# A minibinder against a Gp49 family protein

The target was a Gp49 family protein from Gammaproteobacteria, possibly one domain of it: MAPRVTKAQIDSLMERVTYTVEQRPGGTTSTFVHAFLDGKFFLATGFSACVNAENFDAEIGERMARGNAEKSAENKLWELEG

The starting binder had 80 residues: EKEVEFEFDGYRYRVAVTTLPNGAQWATIELLTDDAPDPDPTPEEVARYAVDVLAELLDNIDDDTRDQLVRSIAAGLEAQ

The binder's third strand paired with the target's backbone at Ala49 and Val51, and its Trp26 nestled among target residues including Phe56, Ile60 and Met64. Its second helix ran past the target's Asn52, Thr29, Phe47 and Phe32. All structures and outcomes here were computed predictions, with nothing measured in a laboratory. Each trial changed the running best binder and was compared with it.

## The second helix and the paired strand

The first trial changed glutamine 25 to histidine and serine 72 to alanine, which was predicted to be tolerated. Strand residue 25 still paired with the target's Val51 through its backbone, a bond available to either amino acid. Helix residue 72 lost its hydrogen bonds to the target's Thr29, suggesting they were dispensable. The starting design remained the running best.

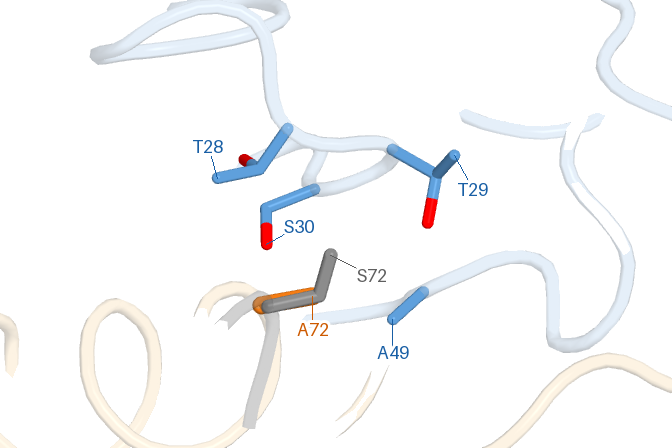
Serine 72 to alanine near target Thr28, Thr29, Ser30 and Ala49, with the old side chain gray, the new one orange and target residues blue. Throughout, dashed lines are the polar contacts of just the one model drawn; the discussion ignores those that don't recur across predictions.

With isoleucine 73 to alanine and alanine 79 to serine, both in the helix, predicted affinity decreased. The shortened residue 73 scarcely reached the target's Phe47, while residue 79 traded the target's Phe32 for Thr45. Poorer nonpolar cover of these rings may explain the loss, and both changes were dropped.

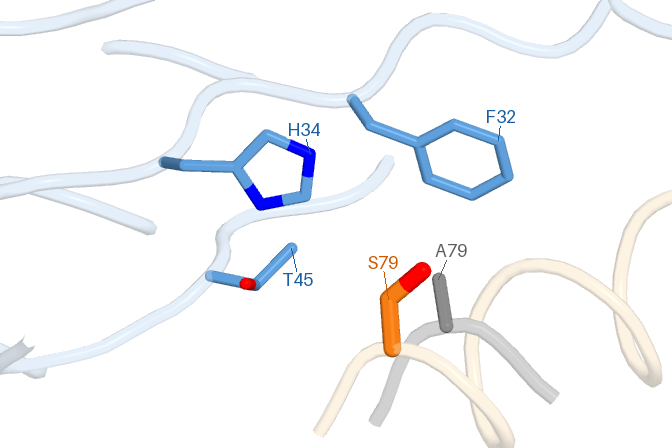
Alanine 79 to serine near target Phe32, His34 and Thr45.

Changing alanine 27 to histidine and glycine 76 to asparagine left computed binding about level. His27 kept the strand pairing and rested against the target's Ala49 and Val51, while Asn76 reached the target's Ser30 and Phe47. Lost contacts from binder Gln68 and Ile73 may have offset these gains. Neither change was kept.

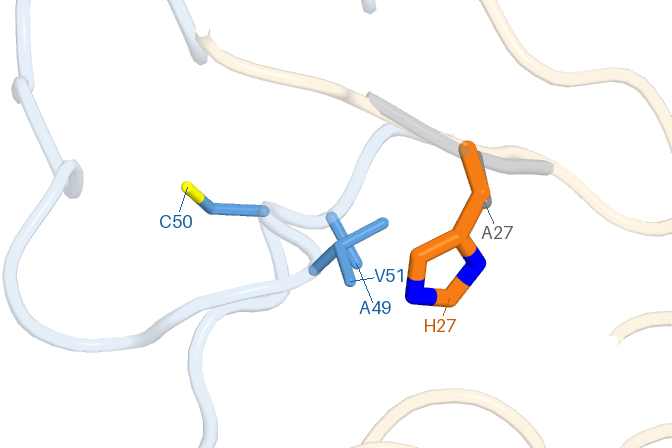
Alanine 27 to histidine beside target Ala49, Cys50 and Val51.

Glutamine 68 to tyrosine with serine 72 to histidine was predicted to be severely damaging. Both original residues had hydrogen-bonded to the target's Thr29, and the variant could not be placed reliably. Two rings on successive helical turns may have crowded that loop. The pair was discarded.

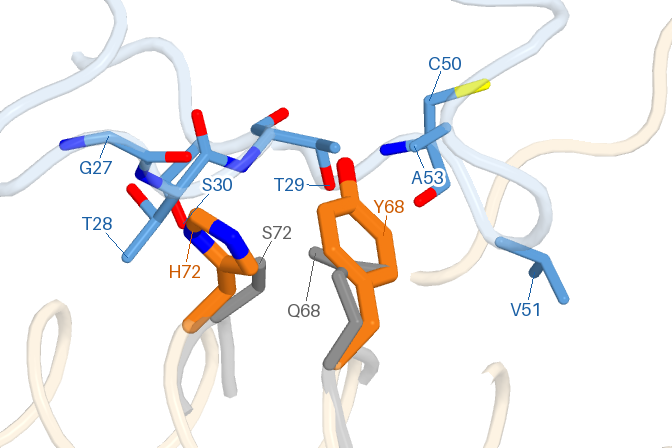
Glutamine 68 to tyrosine and serine 72 to histidine, laid onto the earlier design's pose, near target Thr28, Thr29, Ser30 and Val51.

The modelled interface deteriorated with arginine 71 to glutamine and serine 72 to aspartate, and these too were dropped. Residue 71 lost its faint touch on the target's Thr28. Asp72 hydrogen-bonded to the target's Thr29 and Ser30, but binder Ile73 left the target's Phe47. Partly burying a charge may have cost more than those bonds returned.

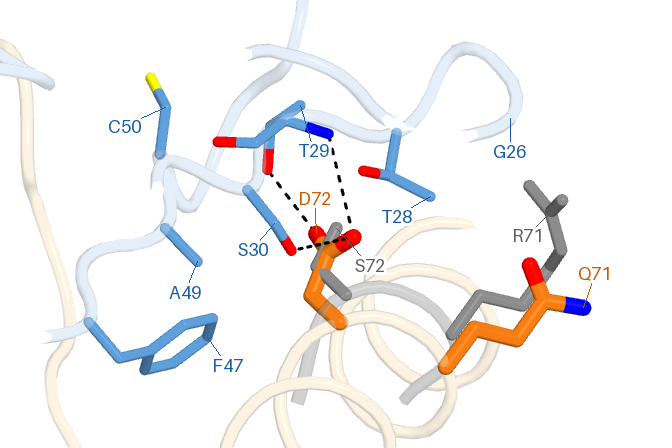
Serine 72 to aspartate and arginine 71 to glutamine near target Thr28, Thr29, Ser30 and Ala49.

## Around the target's Met64, Ala49 and Val51

When threonine 18 to proline was combined with alanine 27 to glutamate, computed binding went down sharply. Thr18 had leaned on the target's Met64 and Ala27 had paired with its Ala49, but no dependable arrangement now emerged. Proline could have disrupted the second strand, or glutamate could have put charge against a nonpolar surface. Neither was retained.

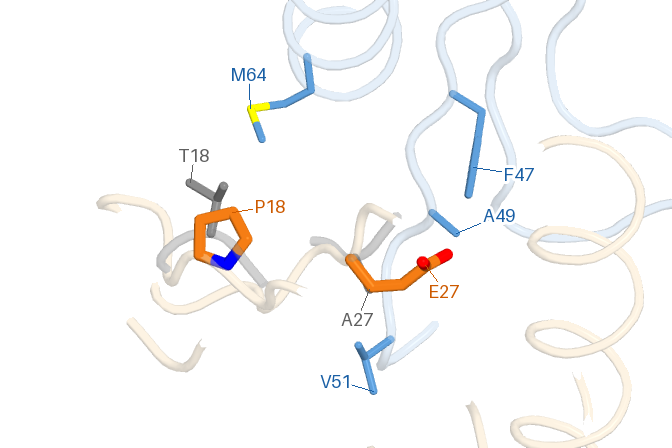
Alanine 27 to glutamate and threonine 18 to proline, with target Phe47, Ala49, Val51 and Met64.

Glutamine 68 to aspartate with leucine 69 to histidine was expected to hurt badly and was set aside. The original residues had engaged the target's Thr29 and Val51, whereas the variant's position was uncertain. A charge near backbone carbonyls or a polar ring against valine might have been responsible.

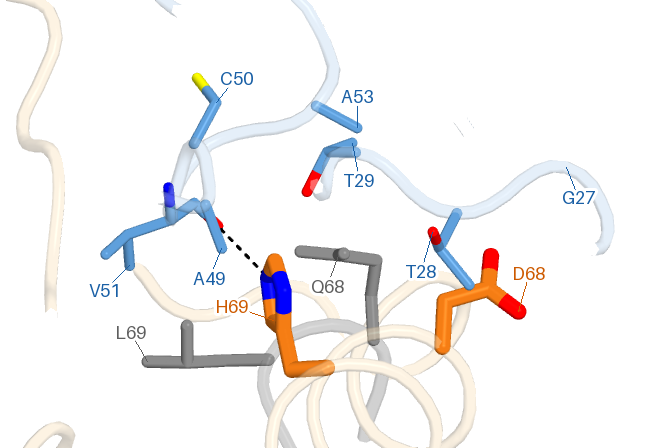
Glutamine 68 to aspartate and leucine 69 to histidine near target Thr29, Ala49, Cys50 and Val51.

On its own, leucine 69 to isoleucine made little difference to predicted affinity. Still nonpolar, the residue stayed against the target's Val51 and added Ala49, although binder Ile73 lost the target's Phe47. The running best stood.

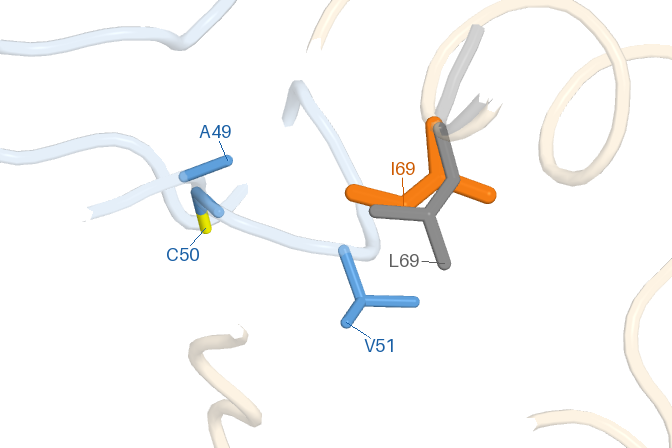
Leucine 69 to isoleucine beside target Ala49, Cys50 and Val51.

## Along the second helix

Next came glycine 76 to tyrosine, and predicted affinity increased. Glycine had only grazed the target's Phe32 and Phe47, whereas tyrosine lay against both and against Thr45. Its ring probably filled a nonpolar space better than glycine or the earlier asparagine could. This change, made alone, gave a new running best.

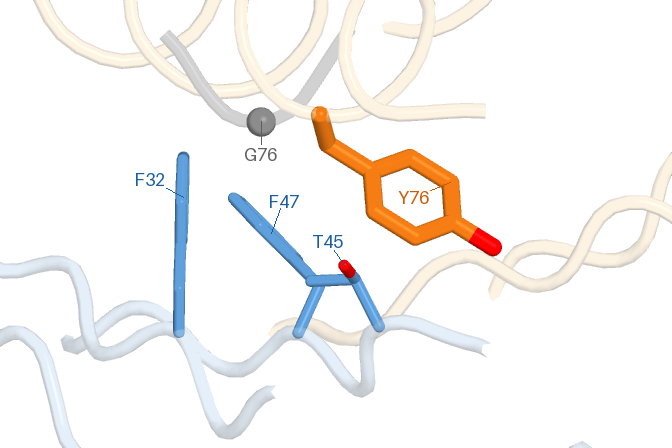
Glycine 76 to tyrosine among target Phe32, Thr45 and Phe47.

The modelled interface improved with threonine 28 to asparagine and threonine 65 to aspartate, and both were carried forward. Strand residue 28 gave up its packing on the target's Ser48 and made only glancing contacts. Residue 65 exchanged packing on the target's Val51 for hydrogen bonds to Asn52 and the Ala53 backbone. Aspartate suits such hydrogen-bond donors, though neither change was tested alone.

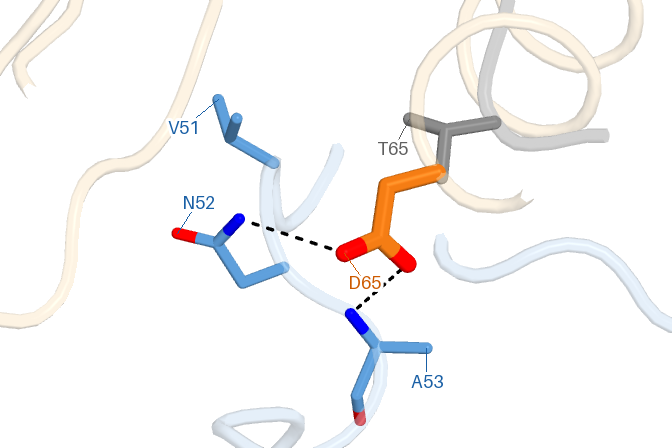
Threonine 65 to aspartate near target Val51, Asn52 and Ala53.

Glutamine 68 to asparagine with serine 72 to alanine was predicted to be advantageous, and both entered the running best. Asn68 preserved the hydrogen bonds to the target's Thr29, Ala72 stayed against its Phe47, and both now touched its Thr28. Binder Arg71 also bonded to the target's Gly26 backbone. Smaller side chains may have let the helix settle against this loop, but the credit belonged to the pair.

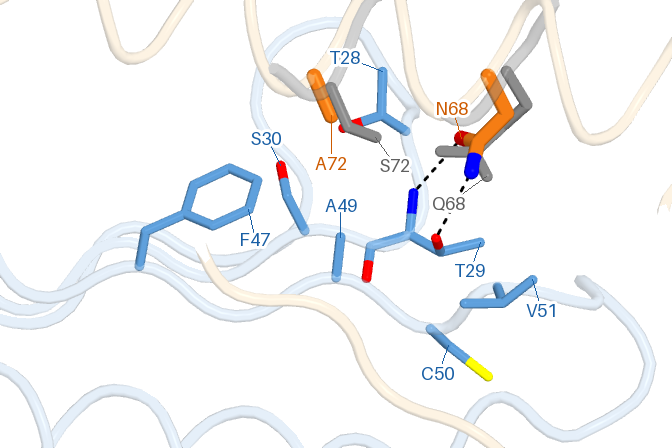
Glutamine 68 to asparagine and serine 72 to alanine near target Thr28, Thr29, Ser30 and Phe47.

## The strands and the neighbouring loops

Alanine 27 to valine was predicted to be neutral and was not adopted. Valine kept the backbone pairing with the target's Ala49 and added packing there, while binder Asp65 lost its hold on the target's Asn52.

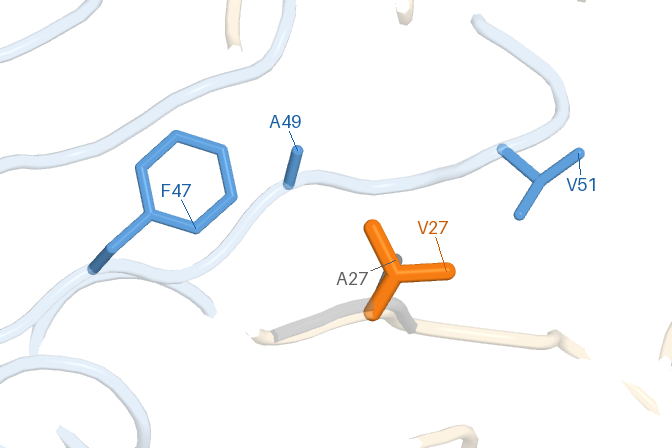
Alanine 27 to valine near target Phe47, Ala49 and Val51.

Computed binding went down with tryptophan 26 to tyrosine and leucine 69 to alanine. Tyr26 bonded to the target's Asp57 backbone but no longer touched Ala49 or Phe56, and Ala69 hardly reached the target's Val51. Either reduction in size could have loosened the nonpolar packing, and both original residues stayed.

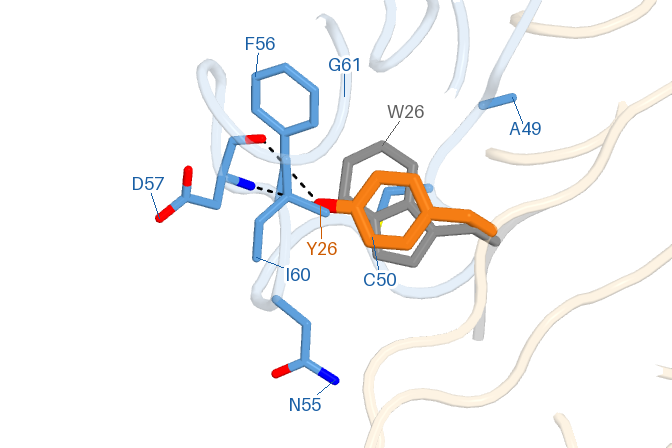
Tryptophan 26 to tyrosine near target Ala49, Phe56, Asp57, Ile60 and Gly61.

Together, glutamine 25 to histidine and alanine 27 to valine left the modelled interface about as good as before. Both residues kept their backbone bonds to the target's Val51 and Ala49, suggesting that the pairing mattered more than these side chains. Neither was carried forward.

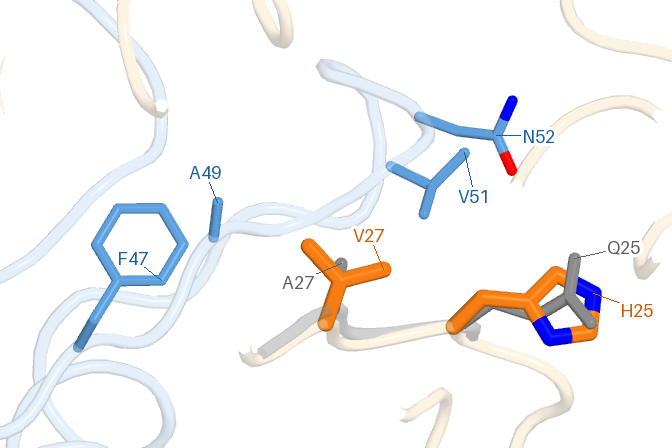
Glutamine 25 to histidine and alanine 27 to valine beside target Phe47, Ala49, Val51 and Asn52.

Asparagine 60 to glycine, in a binder loop, was predicted to be tolerated. Its backbone bond to the target's Asn52 disappeared, so that contact probably contributed little. The running best kept asparagine.

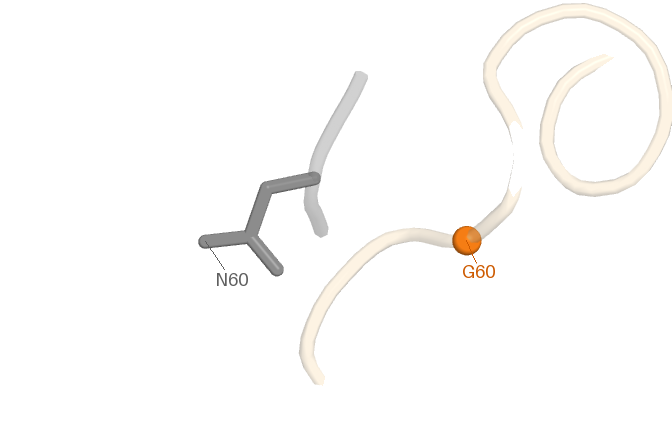
Asparagine 60 to glycine, with the old binder laid onto the new pose and no target residue close enough to draw.

Combining alanine 27 to valine with asparagine 60 to glycine also left predicted affinity steady, and the pair was not kept. Val27 again rested on the target's Ala49, and Gly60 made no lasting contact. Binder Asp65 lost its bonds to the target's Asn52 and Ala53, which cautioned against treating them as essential.

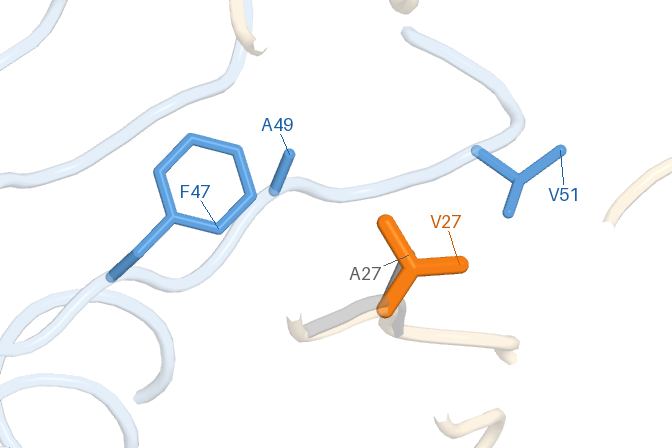
Alanine 27 to valine with target Phe47, Ala49 and Val51.

Leucine 20 to isoleucine with asparagine 68 to threonine was expected neither to help nor to hurt. Ile20, on the second strand, still met the target's Ile60. Thr68 touched the target's Thr28 but lost the bonds to Thr29, so a compact, uncharged residue apparently sufficed. The running best was unchanged.

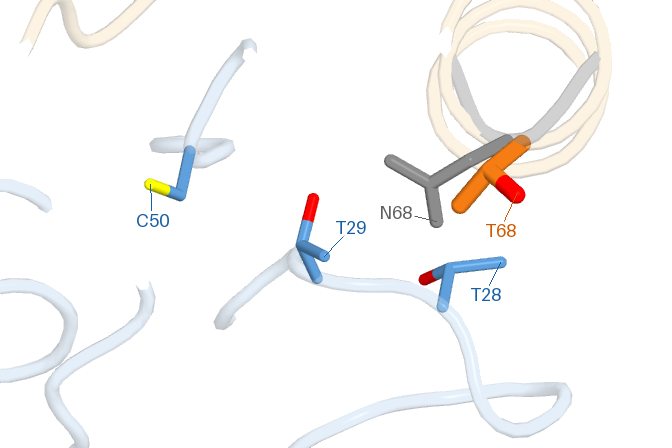
Asparagine 68 to threonine near target Thr28, Thr29 and Cys50.

## The interface as a whole

The best design overall carried Asn28, Asp65, Asn68, Ala72 and Tyr76. Its interface was confidently modelled, and its predicted binding far exceeded the starting design's.

Its sequence was: EKEVEFEFDGYRYRVAVTTLPNGAQWANIELLTDDAPDPDPTPEEVARYAVDVLAELLDNIDDDDRDNLVRAIAAYLEAQ

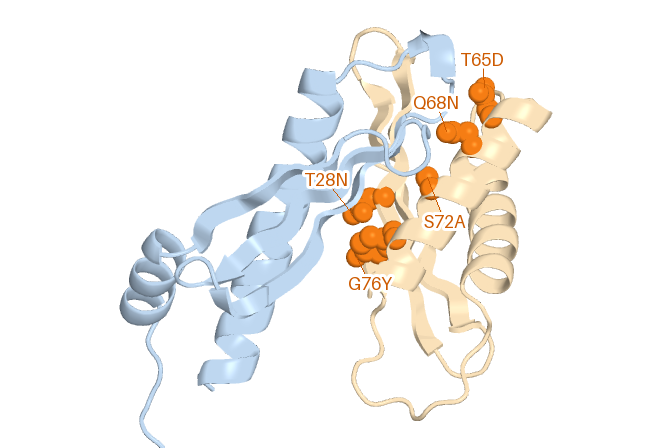
The final complex, with the target pale blue, the binder pale orange and side chains that differ from the start as orange spheres.

The predictions favored a binder strand paired through positions 25 and 27 with the target's Val51 and Ala49, with some freedom in those side chains. Around it they favored nonpolar bulk: tryptophan at 26 by the target's Phe56 and Met64, leucine or isoleucine at 20 against Ile60 and at 69 against Val51, and isoleucine at 73 against Phe47. The clearest single gain was tyrosine at 76, spanning the target's Phe32 and Phe47.

Near the target's Thr28 and Thr29, the predictions favored compact, uncharged residues at binder positions 68 and 72. Aspartate at 65, facing the target's Asn52, was favored together with asparagine at 28.

The warnings all came from paired changes, so individual blame remained uncertain. The predictions argued against rings or negative charges at 68 and 72, histidine at 69, proline at 18 with glutamate at 27, and shrinking the nonpolar side chains at 26, 69 and 73.